Target, a bacterial polymerase beta nucleotidyltransferase domain-containing protein: MQNNTKLLELKELLAVQSELELVILVGSQAHGNANQDSDWDFAIRWIEYLEPMQQLAKTERLRRLLAKQLLQTDVNIDLIDLCRATLAMRAVVAEEGLILKGEESLAWAHFLQRTWRDLEGFYWNKIYAA

Starting design, an 88-residue minibinder: SNNAKARVALLAAAVSGKDPNVSREAVREVLEQFVSADEADSIIKNLKDATEEDVVGVLRRSGTGVGDLSDKELLSIGRAVIAVAKEN

Structure prediction before any mutation:
Amino acid sequence: MQNNTKLLELKELLAVQSELELVILVGSQAHGNANQDSDWDFAIRWIEYLEPMQQLAKTERLRRLLAKQLLQTDVNIDLIDLCRATLAMRAVVAEEGLILKGEESLAWAHFLQRTWRDLEGFYWNKIYAA
Amino acid sequence: SNNAKARVALLAAAVSGKDPNVSREAVREVLEQFVSADEADSIIKNLKDATEEDVVGVLRRSGTGVGDLSDKELLSIGRAVIAVAKEN
Repeated sequence: MQNNTKLLELKELLAVQSELELVILVGSQAHGNANQDSDWDFAIRWIEYLEPMQQLAKTERLRRLLAKQLLQTDVNIDLIDLCRATLAMRAVVAEEGLILKGEESLAWAHFLQRTWRDLEGFYWNKIYAA
Repeated sequence: SNNAKARVALLAAAVSGKDPNVSREAVREVLEQFVSADEADSIIKNLKDATEEDVVGVLRRSGTGVGDLSDKELLSIGRAVIAVAKEN
């Protein structure tokens, strides 16, 4: 069972990361299936204007901050870039994720809209096209 | 490799001595021991407002052969990167 205080503290840390638009917890920590050795899996989205190297640097900084907050080593924090995620991963985020930042944002609404549209197209093509 | 560590040591000495002639090319050559030329150029171009610890984070994620370097050596590279990136 997830610790509500831990989730609140995570939300507070993430809220002050000004260029970070979306954070969604996925995997075992999101489902309450976690044990002592479980990784922390976060899907993230940075603002669109960051250069790839700036995004990489900020992602590694975020990993360090999350590791410190969660009393984990950096290797136990997995950060998934939503902009490069497969359709399968996007589906997991949309259907099973626990959103920690950006729930009321246009970025989240657009992500959900695009993901549902792409899933519908995928299943339609699987049924009627080779 | 021993050549990569030697290059890092020379760069660290120049940075520690506050040598105004630590050049963008010298820093690029050190970075190219661990990342591609394009990545080295991008690091110098895009991380001027980052910290030296941020540069170290990028090198650990993207670089090859970085594990042979100590934290002090990595921070020396980071410091040099920030110094030359701000010299515009």

The site is a mostly helical surface on which target M53, L56 and A57 form a hydrophobic patch, flanked by loop residue E51 and by the charged E60, R61, R63 and R64. In the starting design, binder S42, I43 and L47 surround target M53, binder V58 lies across the patch, and binder N46 rests on target E51. Binder D54 forms salt bridges with target R61 and R64, and binder R61 forms one with target E60.

All structures and outcomes are computed predictions, and none has been confirmed by experiment. Each trial makes one mutation in the template, the best binder design up to that point.

## Trial 1: G57→Y

Binding to the target after G57→Y is predicted to be reduced. The glycine, in binder helix 4, only grazes target E60 and R64, and with tyrosine the complex cannot be modelled reliably. There may be too little room for a ring here.

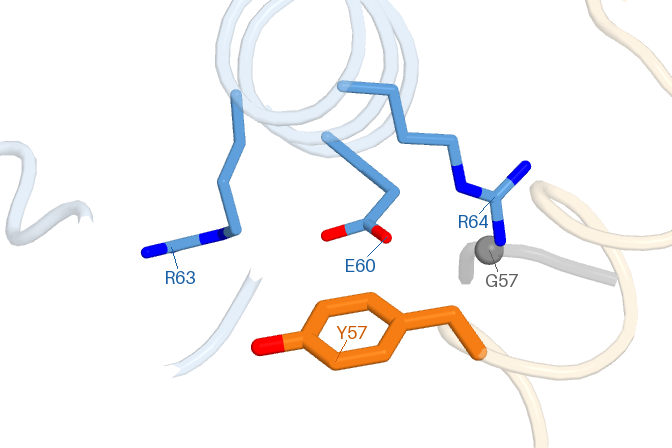
Binder G57→Y near target E60, R63 and R64, with the old side chain in gray, the new one in orange and target residues in blue. Each close-up shows one of several predicted models, with close polar atoms joined by dashes; some don't hold up in repeat predictions, and the text doesn't count them.

## Trial 2: T51→E

For the T51→E variant, the computed result is a loss of binding relative to the template. The threonine sits in a binder loop without lasting target contact, and the glutamate variant has no dependable placement. The contacts do not explain the loss.

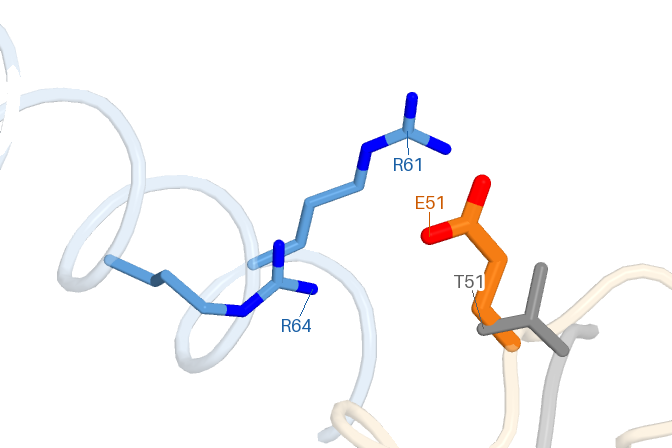
Binder T51→E with target R61 and R64.

## Trial 3: S42→G

Predicted affinity for the S42→G variant goes down. The serine, in binder helix 3, lies against target M53, whereas the glycine variant has no well-defined binding mode. Removing the side chain probably costs that contact, and glycine's flexibility may also loosen the helix.

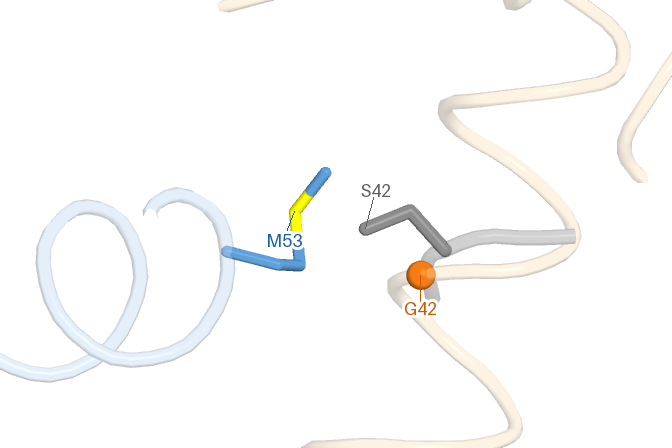
Binder S42→G beside target M53.

## Trial 4: E39→L

With E39→L in the binder, modelled binding worsens. The helix 3 glutamate makes only marginal contact with target M53, and the leucine variant cannot be placed with confidence. Added hydrophobicity at this position is apparently not enough to help this template.

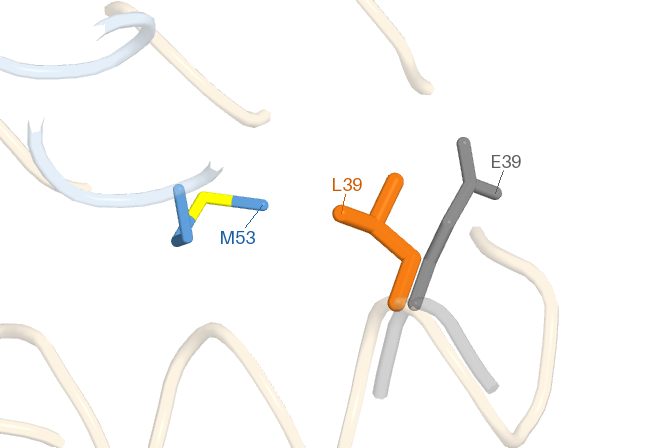
Binder E39→L beside target M53.

## Trial 5: R61→W

The R61→W mutant is expected to bind less tightly than the template. Binder R61, in helix 4, lies against target E60 and forms a salt bridge with it, though it is also near the like charge of target R63. Tryptophan leaves the complex uncertain, plausibly because a neutral ring cannot replace the ion pair.

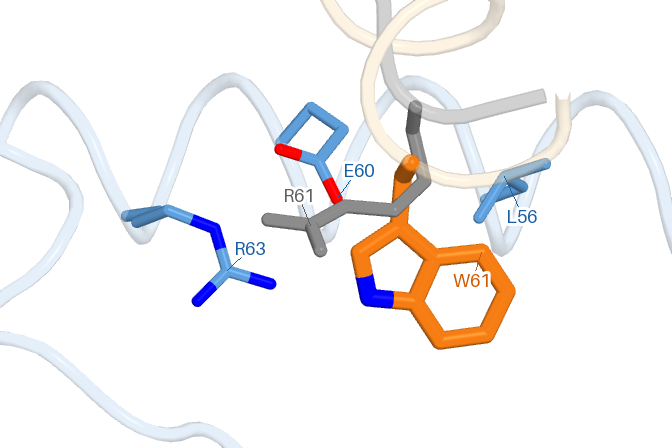
Binder R61→W with target L56, E60 and R63.

## Trial 6: I43→M

Binding after I43→M is predicted to improve. Both side chains reach from binder helix 3 to target M53, so the contact partner is unchanged. The longer, unbranched methionine may adapt to that residue better than the β-branched isoleucine does. This variant replaces the starting design as the template.

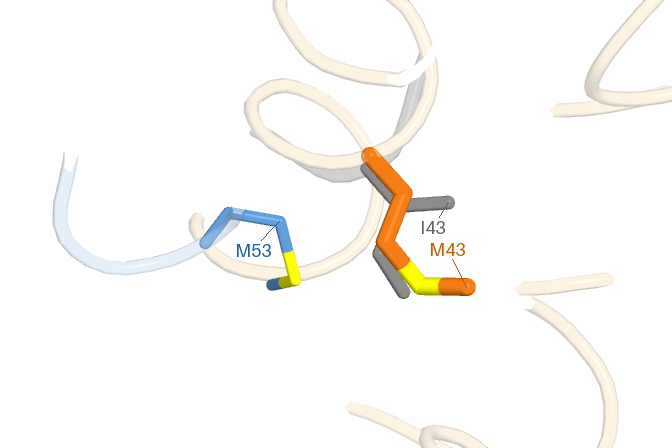
Binder I43→M beside target M53.

## Trial 7: R61→Y

The R61→Y variant shows a loss of computed binding relative to the template. Tyrosine stays against target E60 and also reaches target L56, but the salt bridge is gone. As with tryptophan, the result suggests that pairing with E60 is worth more than aromatic packing or relief from the nearby charge of target R63. Arginine is retained.

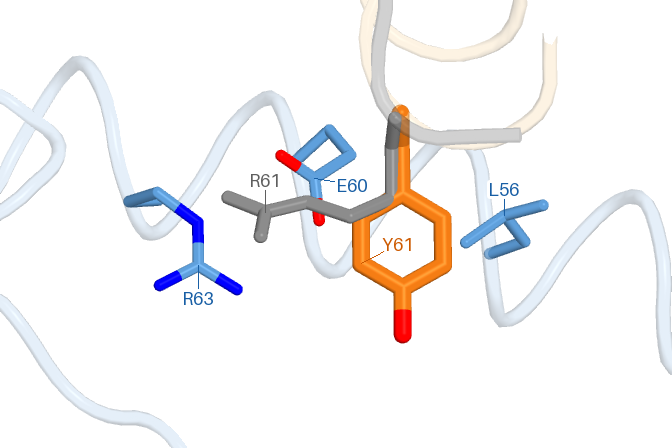
Binder R61→Y with target L56, E60 and R63.

## Trial 8: T51→E

Predicted affinity for T51→E, now made in the template carrying M43, goes up. Here the threonine just brushes target R61 and R64, while glutamate lies against the first and forms a salt bridge with the second. Binder D54 also gains contact with target A57.

An acidic side chain suits this pair of arginines, yet the same mutation is unfavorable in trial 2. The two backgrounds differ only at binder position 43, so methionine may seat the binder in a way that brings the loop within reach. The template now carries M43 and E51.

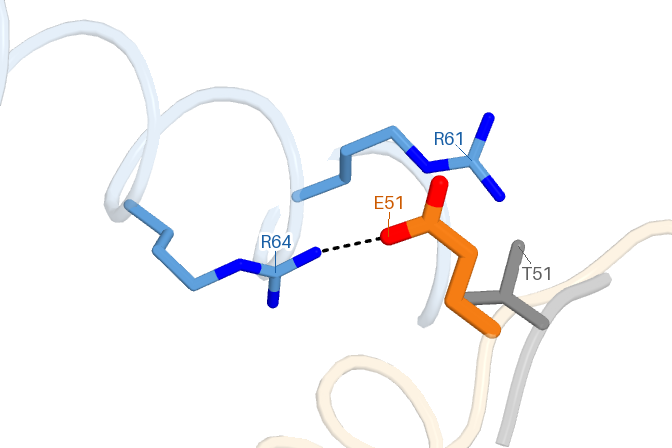
Binder T51→E with target R61 and R64.

## Trial 9: G57→R

With G57→R in the binder, modelled binding worsens sharply. The glycine lightly touches target E60, and although arginine could in principle pair with that residue, no reliable complex emerges. Its bulk, or repulsion from target R63 and R64, may be responsible.

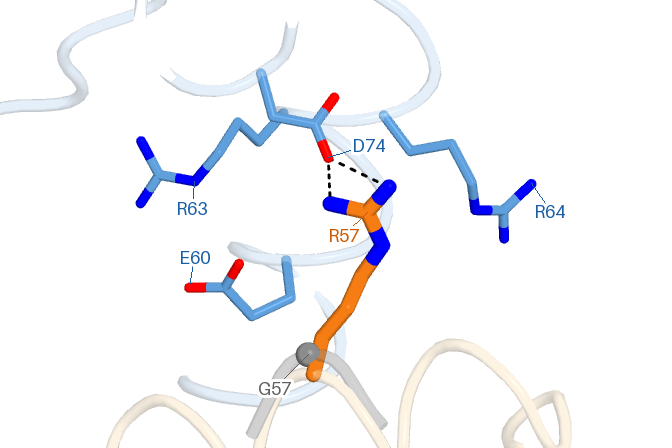
Binder G57→R with target E60, R63, R64 and D74.

## Trial 10: G57→Y

The G57→Y mutant of the current template is expected to bind far less tightly. The glancing contact between glycine and target E60 again gives way to an uncertain binding mode. Since both a neutral and a charged large residue are unfavorable, lack of space is the simplest inference. Glycine stays.

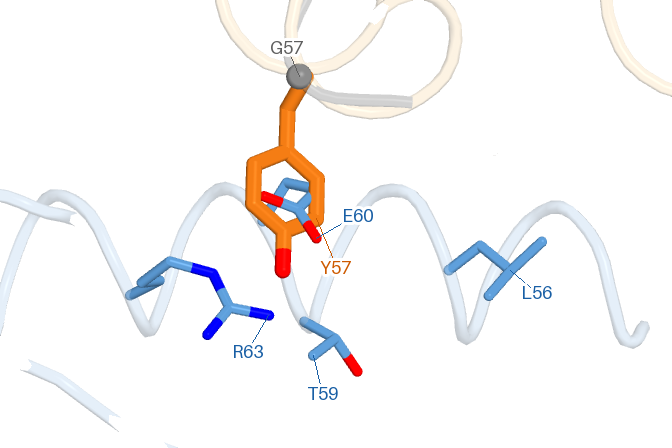
Binder G57→Y, laid onto the template's pose, with target L56, T59, E60 and R63.

## Trial 11: L47→V

Binding after L47→V is predicted to be greatly reduced. In this template the leucine extends from a binder loop onto target M53 and A57, and the valine variant cannot be positioned reliably. Valine is also hydrophobic, but it is shorter and may not reach the patch.

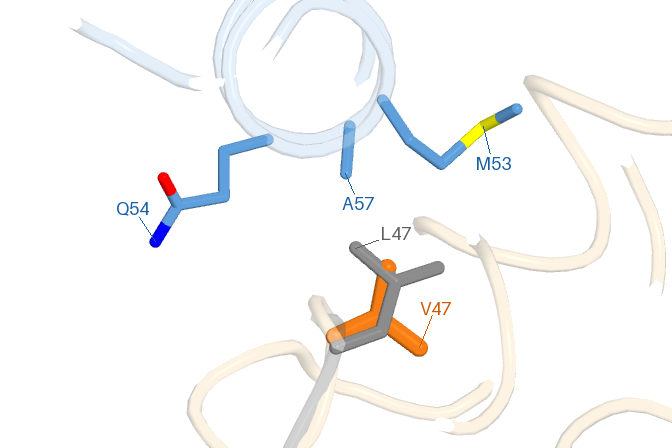
Binder L47→V with target M53, Q54 and A57.

## Trial 12: L47→S

For the L47→S variant, the computed result is a large loss of binding. Serine is small and polar, a poor substitute for leucine against target M53 and A57, and the complex is again ill defined. Both substitutions point to a need for leucine's nonpolar reach, and the template keeps it.

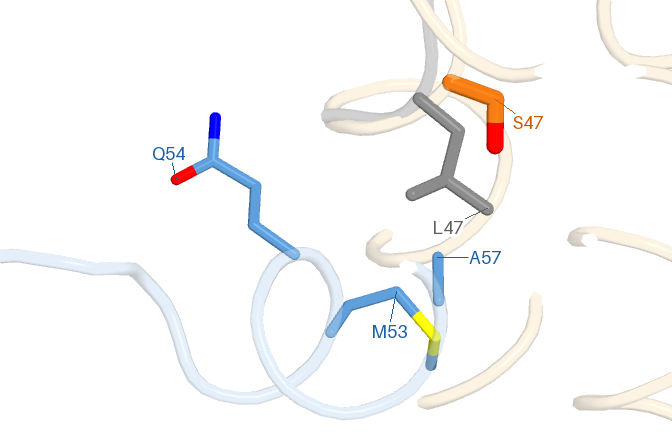
Binder L47→S, laid onto the template's pose, with target M53, Q54 and A57.

## Trial 13: E39→F

Predicted affinity for the E39→F variant goes up markedly. Where glutamate hardly meets target M53, phenylalanine packs against both M53 and L56, and binder N46 gains a contact with target M53 as well. The ring appears to cover more of the hydrophobic patch.

Leucine gives no such benefit in trial 4, which suggests that the size or flat shape of the ring matters, although the two trials use different templates. F39 is carried forward with M43 and E51.

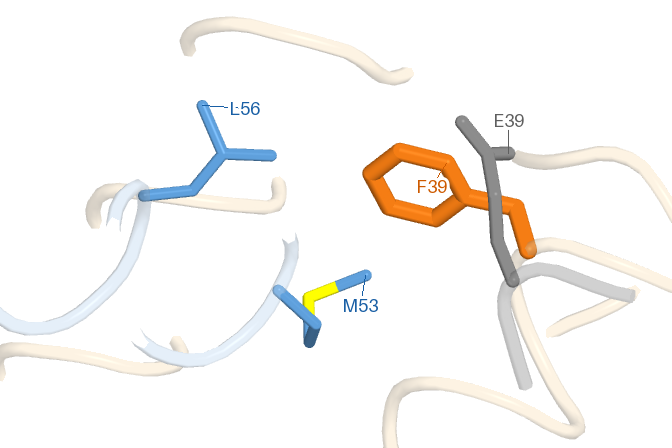
Binder E39→F with target M53 and L56.

## Trial 14: S62→N

With S62→N in the binder, modelled binding holds about steady. The helix 4 serine has no persistent target contact, and asparagine only skims target L56. The position seems peripheral to the interface, and the mutation is not carried forward.

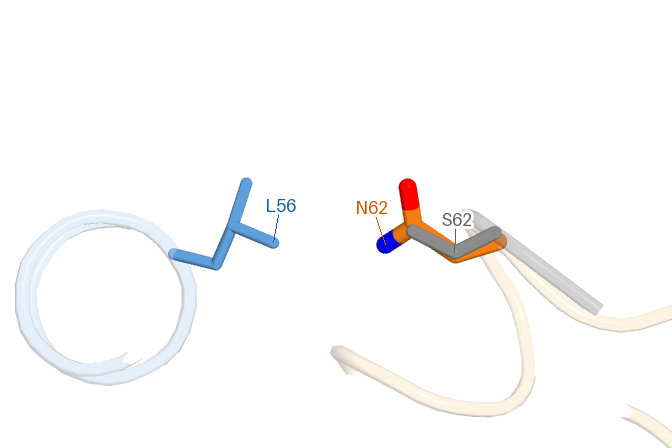
Binder S62→N near target L56.

## Trial 15: S42→T

The S42→T mutant is expected to bind less tightly than the template. Both residues contact target M53, so the contacts alone do not account for the loss. Threonine's extra methyl group may fit poorly there or in the helix. Serine is retained, having ranked above both a smaller and a larger residue.

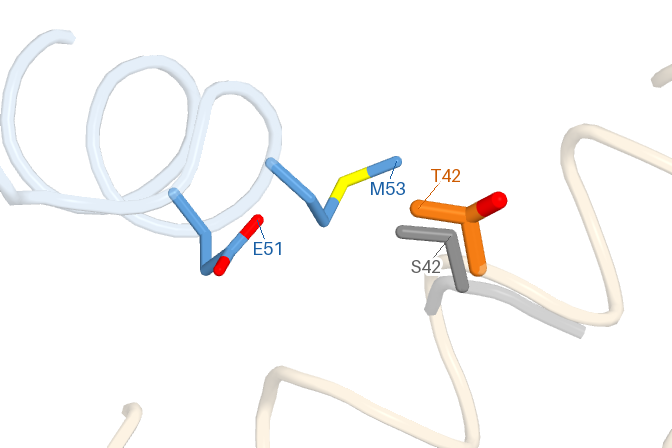
Binder S42→T with target E51 and M53.

## Trial 16: E53→Q

Binding after E53→Q is predicted to be essentially unchanged. Binder E53, in helix 4, rests against target R64, and glutamine keeps that contact while adding a hydrogen bond to it. A negative charge therefore seems unnecessary at this position. With no clear gain, the template keeps glutamate.

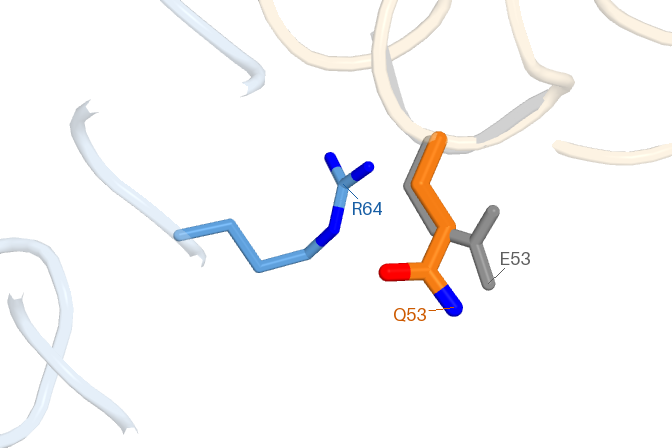
Binder E53→Q beside target R64.

## Trial 17: D54→E

The D54→E variant shows a large loss of computed binding relative to the template. The helix 4 aspartate lies against target A57 and R61 and forms salt bridges with target R61 and R64. Glutamate preserves the packing but neither bridge, and binder E51 also loses its contacts with both arginines. Because the charge is the same, the extra methylene probably puts the carboxylate out of position and disturbs the neighboring network. Aspartate stays.

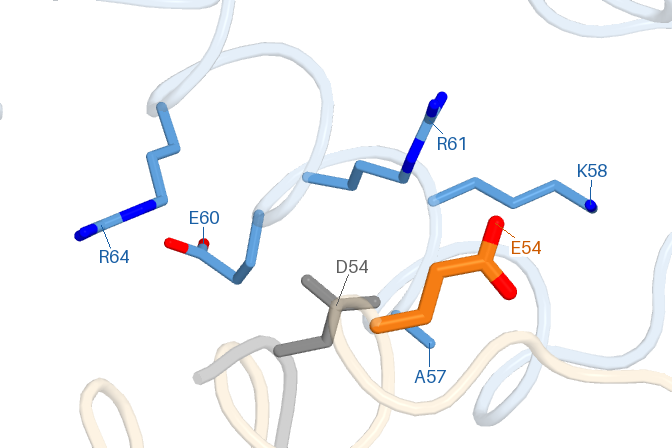
Binder D54→E with target A57, K58, E60, R61 and R64.

## Trial 18: E53→P

Predicted affinity for the E53→P variant drops steeply. The glutamate contacts target R64, whereas the proline variant yields no trustworthy complex. Since glutamine is tolerated, the backbone is a likelier cause than the lost charge: proline may distort helix 4 next to binder D54. The mutation is not kept.

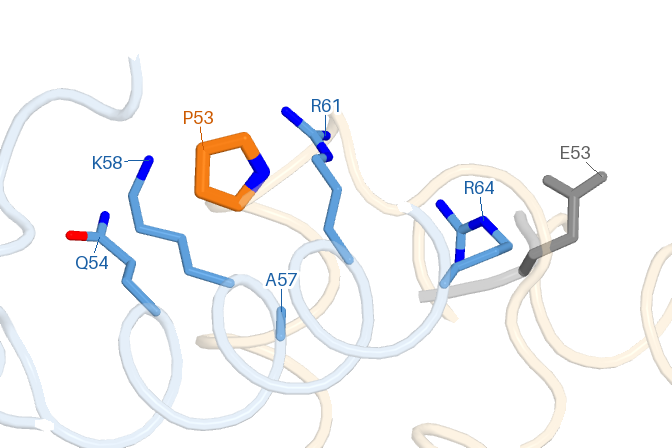
Binder E53→P, laid onto the template's pose, with target Q54, A57, K58, R61 and R64.

## Best design and target preferences

The best design is the variant from trial 13, which combines E39→F, I43→M and T51→E. It ranks far above the starting design in predicted binding, and its interface is modelled with confidence.

Final sequence: SNNAKARVALLAAAVSGKDPNVSREAVREVLEQFVSADFADSMIKNLKDAEEEDVVGVLRRSGTGVGDLSDKELLSIGRAVIAVAKEN

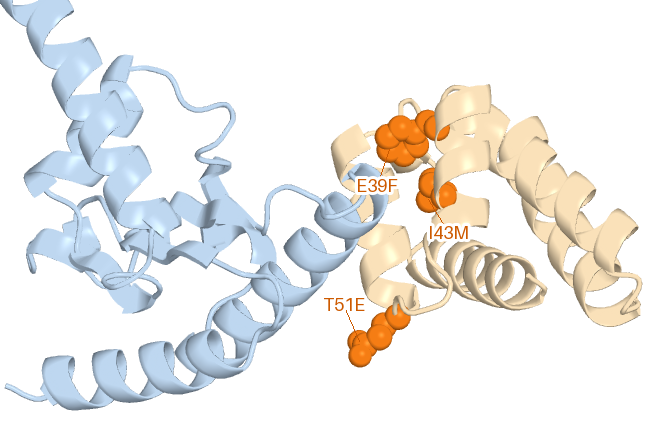
The whole final complex, with the target in pale blue, the binder in pale orange and the side chains that differ from the start as orange spheres.

The predictions favor a binder that closely covers the hydrophobic patch around target M53. This means phenylalanine at binder position 39 to span target M53 and L56, with methionine at 43, leucine at 47 and a small serine at 42 also meeting M53. Binder V58 covers target L56 and A57, and binder N46 hydrogen bonds to target E51, although neither position is varied in these trials.

Beside the patch, the predictions favor complementary charges with the appropriate reach. Aspartate at binder position 54 pairs with target R61 and R64, arginine at 61 pairs with target E60, and glutamate at 51 adds a bridge to target R64 once binder M43 is present. Binder positions 53 and 62 tolerate the conservative polar changes tried.

The changes to avoid in the binder, on the same computed evidence, are large side chains at 57, shorter ones at 47, glycine or threonine at 42, aromatic rings at 61, proline at 53 and a longer acid at 54.